# Designing an antibody against ribosomal protein bS16

An arginine on one strand of bS16, a protein of the bacterial small ribosomal subunit, meets a pair of aspartates and a phenylalanine from the starting antibody. More arginines and a few aromatic side chains lie nearby.

Target sequence: MAVKIRLARVGRRKAPYYRIVVADSRRARDGRFIEILGRYQPLQEEDNQLSVCEERALRWLGEGAIPSDTVRSIFRKLGIMRKFHEQRQSKKTAVTSPLAAVDGQGGA

Starting antibody Fv: VH: QVQLVQSGAEVKKPGSSVKVSCKASGDISDNLYISWVRQAPGQGLEWMGGILPSSGTANYAPKFQDTVTITADKSTNTVYMEMRSLRSEDTAVYYCASNYLGEFKSVTLDPWGQGTLVTVSS VL: QSALTQPASVSGSPGQSITISCTGTSSDFGGNTVVSWYQQHPGKAPKLMIFDDIFRPSGVSNRFSGSKSGNTASLTISGLQVEDEADYYCSSSDINVPTAVFGGGTKLTVL

Backbone model:
Amino acid sequence: MAVKIRLARVGRRKAPYYRIVVADSRRARDGRFIEILGRYQPLQEEDNQLSVCEERALRWLGEGAIPSDTVRSIFRKLGIMRKFHEQRQSKKTAVTSPLAAVDGQGGA
Amino acid sequence: QVQLVQSGAEVKKPGSSVKVSCKASGDISDNLYISWVRQAPGQGLEWMGGILPSSGTANYAPKFQDTVTITADKSTNTVYMEMRSLRSEDTAVYYCASNYLGEFKSVTLDPWGQGTLVTVSS
Amino acid sequence: QSALTQPASVSGSPGQSITISCTGTSSDFGGNTVVSWYQQHPGKAPKLMIFDDIFRPSGVSNRFSGSKSGNTASLTISGLQVEDEADYYCSSSDINVPTAVFGGGTKLTVL
């Protein structure tokens, strides 16, 4: 689907400030944003720089939303891409295990 | 930096109207949005409406839509809030405050004007 | 279209941490909303303390922090000081619409 996760600028040029948003890539930048997943101020100190809702980011990634290169880099730094990969592997394992005589079949 | 300076205090009778001004100076751009916020004595803040002076497009909270008119004079960088059919409950401090619009339309107010006290009494 | 809900008052002693809550409906706090916090001392204009749920403007002490989860936003003030005594307002705004809604305000008393 044409759903993307990208940065969208909020602040002025000299004080860059972005929201990490889910948007339909088929719409121009004047289209409605679907959801905010996070905030990013690249020039600020670490304690005032970045926040991402991991749960909602993982949900959108699982539904096939495509992060931009910059968002992917941010998600990788935060461990979100690793956790997304682990969840996909866990899901594959769960599908193959429930019918065996194994008590603790892979979780979903 | 933007600076917002408002007109002085007003004393009005019930049934009359008032027009408060808010002059912007400093870092003015075409995406500067000016809001009006009301605060009755001892009460909280109420967002009344706002205007994008570059387009003249105004937005109102439903409560104020029939009694308030927000206009702008881009040549003087001044925004006006006019309230008609004043009642005693309209006694309040009226603030202008600003933010910039870009890809987003959200309102996050910084800076604020100094406030204008409007007193409505007989 | 109702105001956001805040406690009428909170109090704390110097050096303590306190938290002020701000609760709305799902329509007030949808996935496209951002929350701001404002401090107001008596007779003064409000001052922006937190924007975009969590960020501080330049010049605001890192003792002030914001958070948002579900339909509740919170302002936390650590290391409480006498000058923090003021009224505090939350505000929500949809990133698609140039409007805002304020909470009812919270009076913070420092004892």
């Amino acid at each position: 689907m044409a759903v993307k996760i990208r940065l969208a600028r909020v602040g002025r040029r000299k004080a860059p400030y972005y929201r990490i948003v889910v948007a339909d890539s088929r719409r121009a930048r004047d289209g409605r944003f679907i959801e905010i997943l996070g905030r990013y101020q690249p020039l600020q100190e670490e304690d005032n720089q970045l926040s991402v809702c991991e749960e909602r980011a993982l949900r959108w990634l699982g539904e096939g939303a495509i992060p931009s290169d910059t968002v992917r880099s941010i998600f990788r730094k935060l461990g979100i891409m690793r956790k997304f990969h682990e969840q996909r592997q866990s899901k594959k394992t769960a599908v193959t295990s429930p019918l065996a005589a194994v008590d603790g079949q892979g979780g979903a | 930096q933007v600076q917002l300076v408002q007109s002085g205090a007003e004393v009005k009778k019930p049934g009359s109207s008032v027009k408060v001004s808010c002059k912007a100076s400093g870092d003015i751009s075409d995406n500067l949005y000016i809001s009006w916020v009301r605060q009755a004595p001892g009460q909280g803040l109420e967002w009344m409406g706002g205007i994008l002076p570059s387009s003249g497009t105004a937005n109102y909270a439903p409560k104020f839509q029939d009694t308030v008119t927000i206009t702008a004079d881009k040549s003087t960088n001044t925004v006006y809030m006019e309230m008609r059919s004043l009642r005693s409950e309209d006694t309040a401090v009226y603030y202008c405050a600003s933010n910039y619009l870009g890809e987003f339309k959200s309102v996050t107010l910084d800076p604020w004007g100094q406030g204008t006290l409007v007193t409505v009494s007989s | 279209q109702s105001a956001l809900t805040q406690p009428a008052s909170v109090s704390g002693s110097p050096g303590q941490s306190i938290t002020i809550s701000c609760t709305g409906t799902s329509s007030d706090f949808g996935g496209n909303t951002v929350v701001s916090w404002y401090q107001q001392h008596p007779g003064k204009a409000p001052k922006l303390m937190i924007f975009d749920d969590i960020f501080r403007p330049s010049g605001v002490s890192n003792r002030f922090s914001g958070s948002k989860s579900g339909n509740t936003a919170s302002l936390t003030i650590s290391g409480l000081q006498v000058e923090d005594e003021a009224d505090y307002y939350c505000s929500s705004s949809d990133i698609n619409v140039p409007t805002a809604v304020f909470g009812g305000g919270t009076k913070l008393t420092v004892l």

All structures and outcomes here are model predictions, untested by experiment. Binder residues carry H: (heavy chain) or L: (light chain), and target residues have no prefix. Numbering is sequential along each chain rather than following an antibody scheme. Each candidate is built on the running best and compared with it.

## H:I34->V

H:I34, in CDR-H1, has no steady contact with the target. What does trimming it to valine do?

The candidate scores above the starting design and becomes the running best. Valine makes no steady contact either, but H:D27 gains a salt bridge with R13. Any benefit is probably indirect, perhaps through how the loop sits.

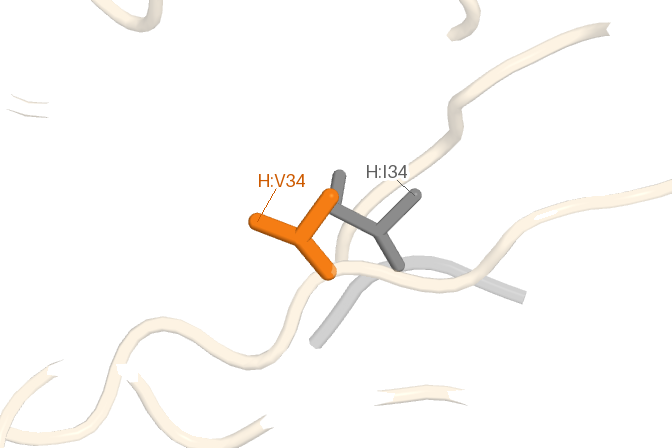
H:I34->V, with no target residue close enough to draw; close-ups show the old side chain in gray, the new in orange and target residues in blue. Here and below, any dashes link polar atoms that lie close in one sampled model; the text goes by what most predictions agree on, which may be fewer bonds.

## L:I54->L

L:I54, in CDR-L2, only grazes N48 and S51. How does its isomer leucine fare?

Predicted binding is about the same, so isoleucine stays. Leucine rests against S51, and L:N32 gains hydrogen bonds to the backbone of F33, I34 and E35, yet these contacts bring no clear advantage.

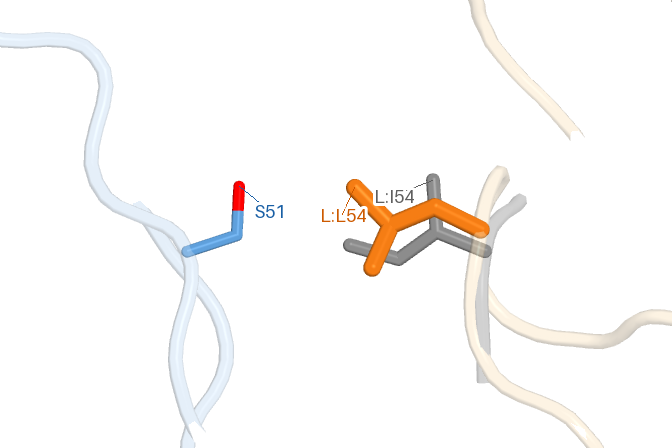
L:I54->L beside target S51.

## H:S106->D

H:S106, in CDR-H3, hydrogen-bonds to R19. What happens with aspartate here?

The change is predicted to improve binding and is carried forward. The hydrogen bond becomes a salt bridge, and L:N32 gains a hydrogen bond to the F33 backbone. A short, negative side chain plausibly complements the arginine better than a neutral hydroxyl does.

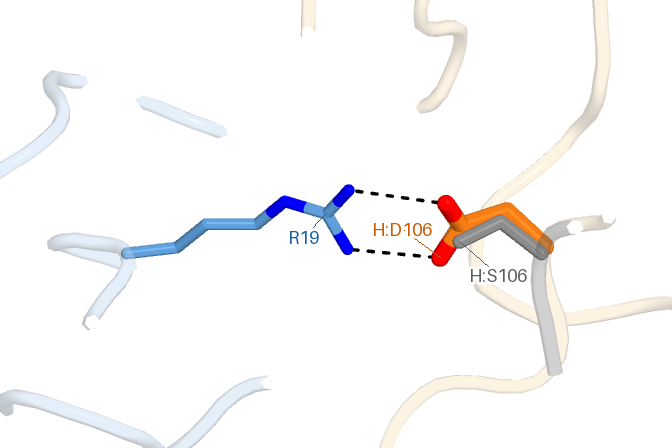
H:S106->D beside target R19.

## L:D52->G

L:D52, in CDR-L2, forms salt bridges with R19 and R39, hydrogen-bonds to Y17, lies against Y17 and R39, and bonds to R39 through its backbone. What follows from removing its side chain?

The candidate scores below the running best and is dropped. Glycine merely brushes Y17. The likely cost is the carboxylate that tied these target side chains together.

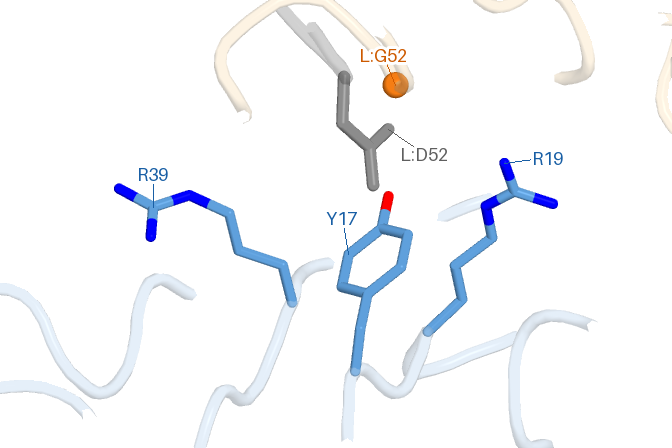
L:D52->G with target Y17, R19 and R39.

## H:E103->V

H:E103, in CDR-H3, forms a salt bridge with R6 and leans on F33. How does nonpolar valine compare?

It scores level with the running best, and glutamate remains. Valine gives up the salt bridge and sits against D30 and F33. Either the R6 pairing contributes little or the new packing offsets its loss.

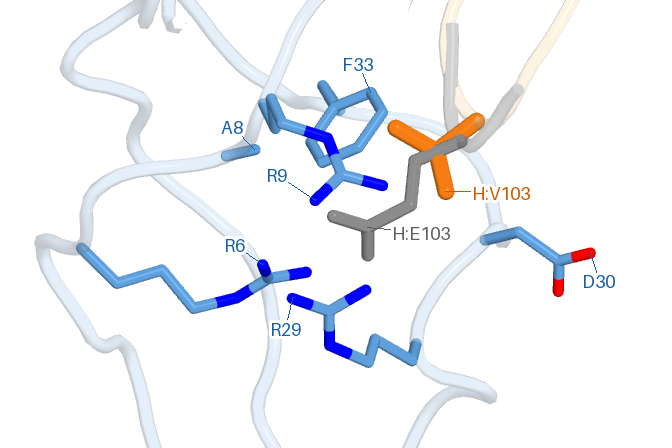
H:E103->V with target R6, A8, R9, R29, D30 and F33.

## H:F104->E

The ring of H:F104, in CDR-H3, covers A8, R9, V10, R19, V21 and F33. What does glutamate do there?

By the model, this candidate is less likely to bind, and it is set aside. Glutamate touches only A8 and F33 and forms no salt bridge. The patch is largely nonpolar despite its arginines, so an unpaired charge probably sheds water without compensation.

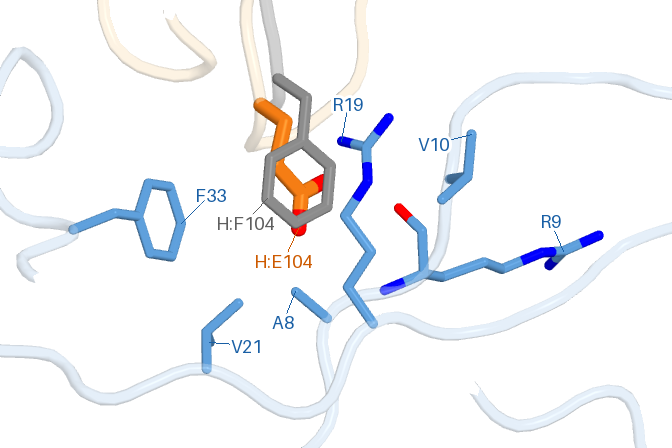
H:F104->E with target A8, R9, V10, R19, V21 and F33.

## L:D52->E

L:D52 links Y17, R19 and R39. What if the acid is one carbon longer?

Predicted binding holds steady, and aspartate is retained. Glutamate keeps both salt bridges and the Y17 hydrogen bond. The backbone bond to R39 goes, as do the contacts of L:N32 with F33 and L:F51 with Y17. The carboxylate seems to matter more than its exact reach.

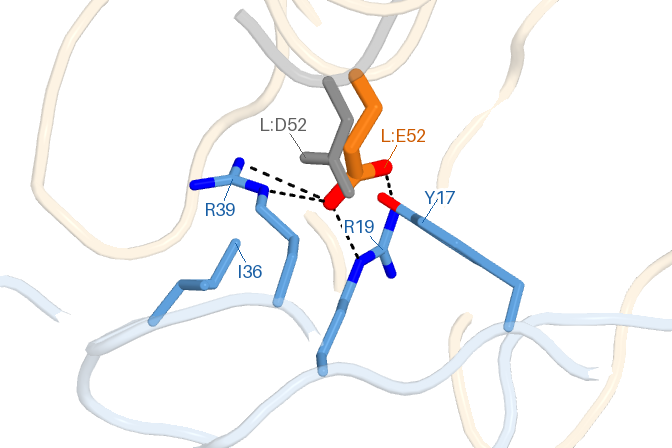
L:D52->E with target Y17, R19, I36 and R39.

## L:V34->D

L:V34, in CDR-L1, lies just within reach of R19, I36 and R39. How does an aspartate fare here?

The change is predicted to impair binding and is discarded. Aspartate does form a salt bridge with R19, so the contacts alone do not explain the result. R19 already pairs with L:D52 and H:D106, and another acid may crowd like charges together.

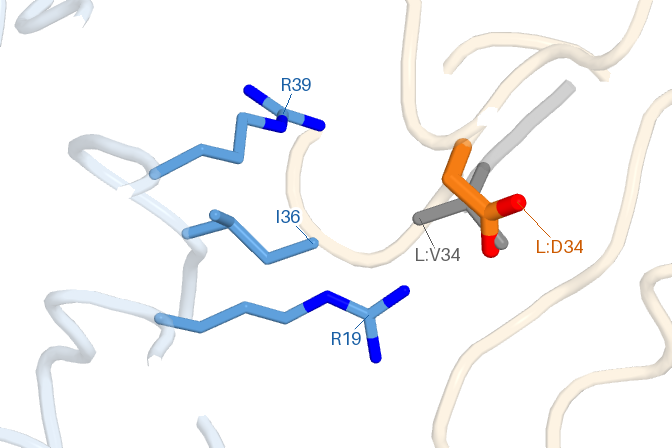
L:V34->D with target R19, I36 and R39.

## L:F51->Q

L:F51, a framework residue beside CDR-L2, rests against Y17. What comes of swapping its ring for an amide?

The candidate scores about even with the running best and is not adopted. Glutamine only skims R13 and Y17, and L:N32 loses its bond to F33. This aromatic contact appears dispensable.

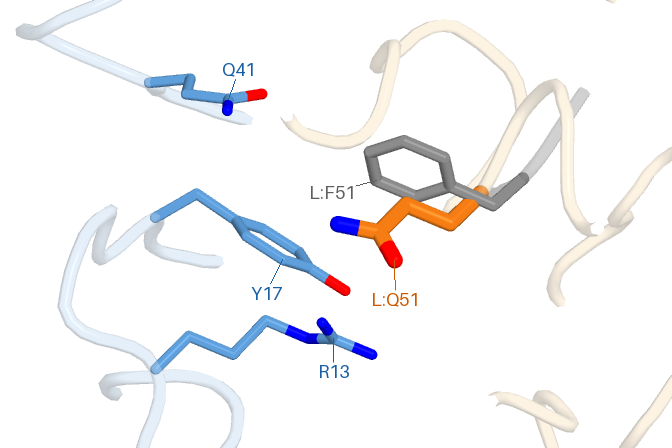
L:F51->Q with target R13, Y17 and Q41.

## H:D27->F

H:D27, in CDR-H1, forms a salt bridge with R12. What is the effect of phenylalanine?

The model finds it about as likely to bind, so aspartate stays. The ring finds no steady partner, L:N32 loses its F33 bond, and L:D52 packs less against R39. L:K68 also leaves the like-charged R39, which may offset these losses, or the R12 bridge may simply be worth little.

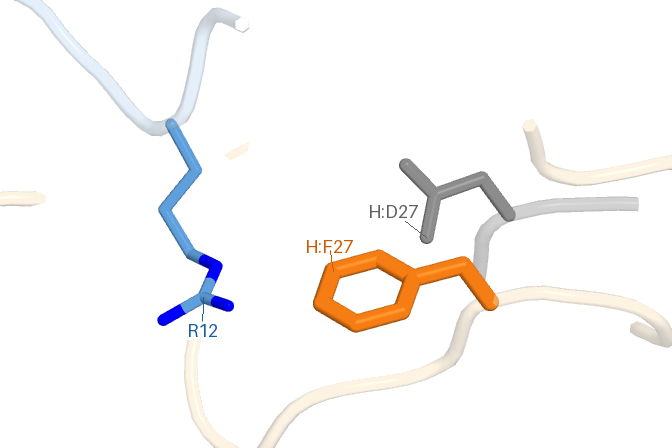
H:D27->F beside target R12.

## H:S29->W

H:S29, in CDR-H1, makes glancing contact with R12. What does a bulky tryptophan do?

Predicted binding hardly moves, and serine is kept. Tryptophan makes no steady contact, while H:D30 gains a salt bridge with R12 and L:K68 moves away from R39. The position seems to tolerate bulk without using it.

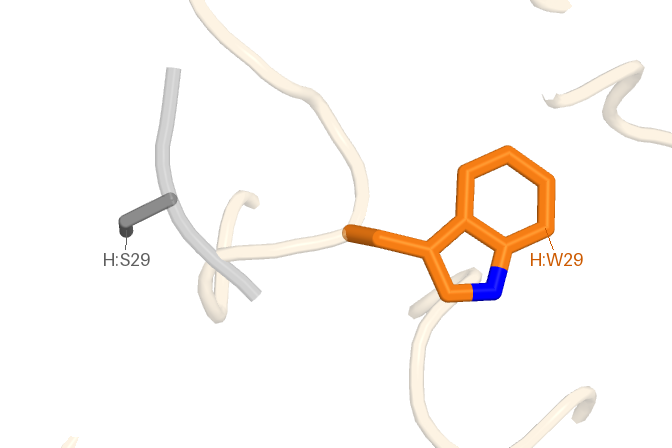
H:S29->W, with the old binder laid onto the new pose and no target residue close enough to draw.

## H:F104->G

H:F104 spans the patch around V10, V21 and F33. What happens with no side chain at all?

The candidate scores on a par with the running best, which keeps phenylalanine. Glycine only brushes V10, R19 and F33, but H:E103 now touches A8 and hydrogen-bonds to the R9 backbone, possibly compensating. This suggests that glutamate's trouble at position 104 comes from its charge more than from the missing ring.

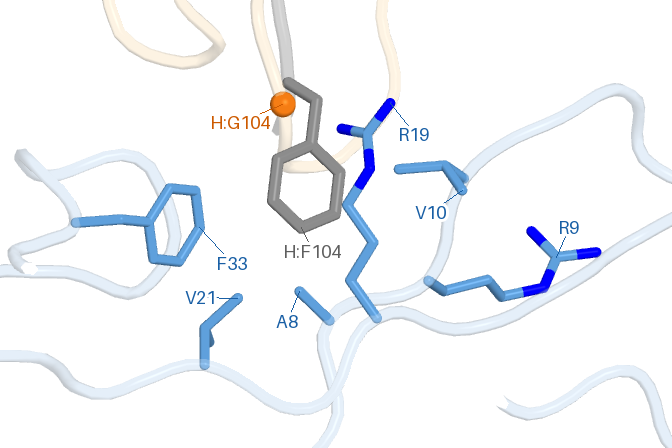
H:F104->G with target A8, R9, V10, R19, V21 and F33.

## L:N96->Y

L:N96, in CDR-L3, lies against R32 and F33 and hydrogen-bonds to the F33 backbone. How does tyrosine compare?

The model rates this candidate more likely to bind, making it the running best. Tyrosine keeps those contacts and adds a hydrogen bond to the G31 backbone. Elsewhere, L:F55 reaches Q49, and L:R56 meets N48 with a backbone hydrogen bond. A broad ring with a polar tip plausibly suits this loop, though the distant gains may also contribute.

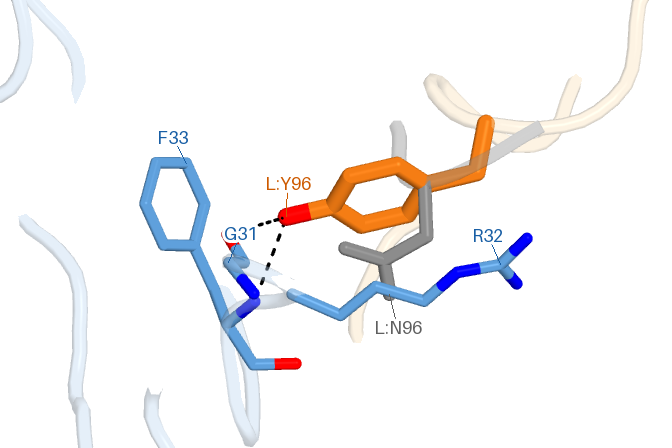
L:N96->Y with target G31, R32 and F33.

## L:D52->P

L:D52 still engages Y17, R19 and R39, the last also through its backbone. What does proline do here?

It is predicted to impair binding severely and is rejected. Proline scarcely reaches R19, while L:F55 loses N48 and L:I95 loses I36. Besides lacking the carboxylate, proline restricts the backbone, which may distort the loop and explain a larger setback than glycine's.

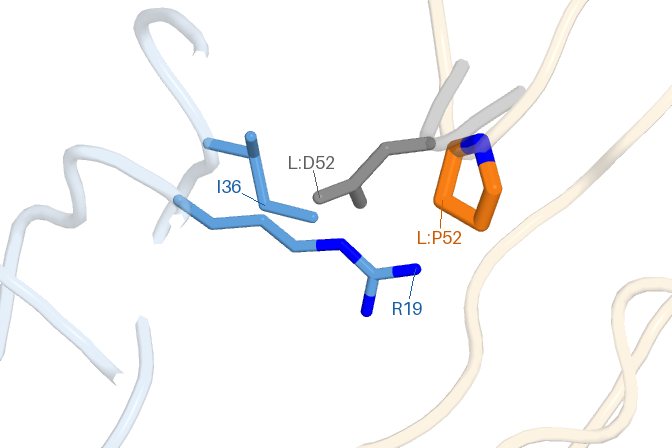
L:D52->P with target R19 and I36, the old binder laid onto the new pose.

## L:D52->Y

L:D52 sits among Y17, R19 and R39. How does tyrosine fare in its place?

The candidate scores far below the running best and is abandoned. The model cannot place the binder with confidence, so no new contacts can be described. A large neutral ring presumably fits poorly where a compact acid pairs with the arginines.

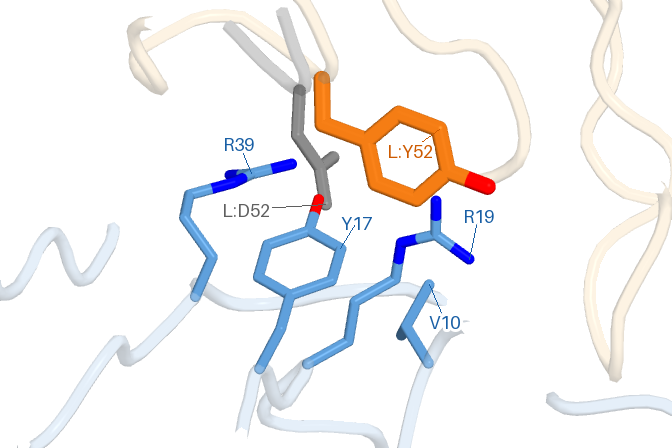
L:D52->Y laid onto the earlier design's pose, with target V10, Y17, R19 and R39.

## L:D53->Y

L:D53, in CDR-L2, lies along R39 and forms a salt bridge with it. What does tyrosine do at this position?

It scores above the running best and is carried forward. The salt bridge goes, but the ring lies against R39. H:D106 gains contact with V10, and L:K68 is no longer close to R39. With L:D52 already supplying a countercharge, R39 may benefit more from an aromatic surface than from another acid.

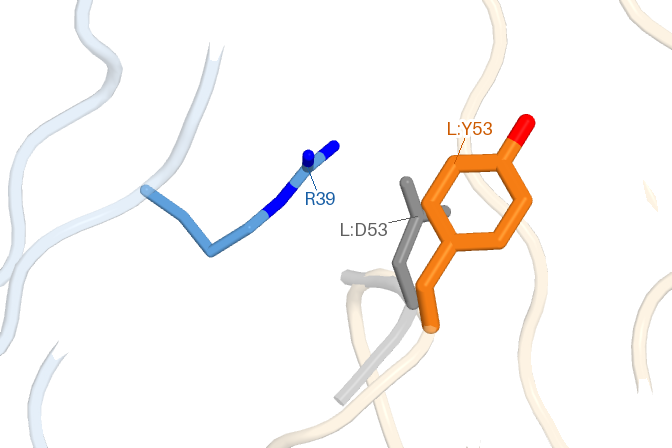
L:D53->Y beside target R39.

## L:N32->R

L:N32, in CDR-L1, hydrogen-bonds to the F33 backbone. What follows from introducing arginine?

The change is predicted to impair binding and is not kept. The hydrogen bond is lost, the new arginine lies near the target's R32, and the pose shifts. H:F104 trades G11 for A8 and V10, H:K105 loses its backbone bond to R19, and H:E103 pairs with R6. Charge repulsion is a likely cause, since other candidates lose the F33 bond without penalty.

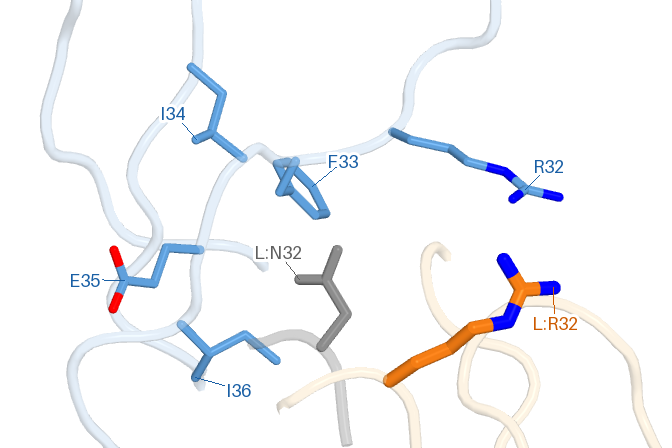
L:N32->R with target R32, F33, I34, E35 and I36.

## The resulting design

The overall best combines H:I34->V, H:S106->D, L:N96->Y and L:D53->Y. It scores far above the starting design, and its predicted interface is confident.

Final sequence: VH: QVQLVQSGAEVKKPGSSVKVSCKASGDISDNLYVSWVRQAPGQGLEWMGGILPSSGTANYAPKFQDTVTITADKSTNTVYMEMRSLRSEDTAVYYCASNYLGEFKDVTLDPWGQGTLVTVSS VL: QSALTQPASVSGSPGQSITISCTGTSSDFGGNTVVSWYQQHPGKAPKLMIFDYIFRPSGVSNRFSGSKSGNTASLTISGLQVEDEADYYCSSSDIYVPTAVFGGGTKLTVL

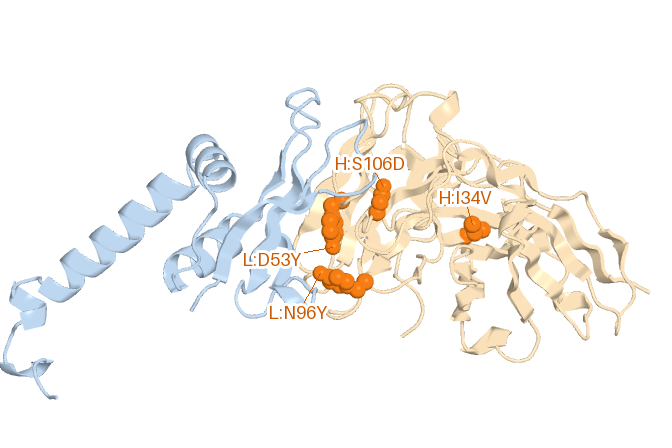
The final complex, with the target in pale blue, the binder in pale orange and side chains that differ from the start as orange spheres.

## What this target wants from a binder

The predictions favor an acid at L:52, aspartate or glutamate, to engage Y17, R19 and R39 together. Beside it they favor tyrosine at L:53 against R39, while L:F55 covers the surface from Y17 to Q49. Tyrosine is also preferred at L:96, along the G31 to F33 loop. Nearby, L:G31 and L:N32 hydrogen-bond to the target's backbone, and L:I95 rests on F33 and I36.

In the heavy chain, the model prefers valine at H:34 and aspartate at H:106, although that aspartate ends up against V10 without its earlier R19 salt bridge. H:F104 likewise moves, ending beside G11 and R12. The substitutions tried at H:27, H:29, H:103, L:51 and L:54 make little predicted difference.

The predictions argue against glycine and especially proline or tyrosine at L:52, and against arginine at L:32. They also disfavor glutamate at H:104 and aspartate at L:34. Even on this arginine-rich surface, an added acid is favored only in certain positions.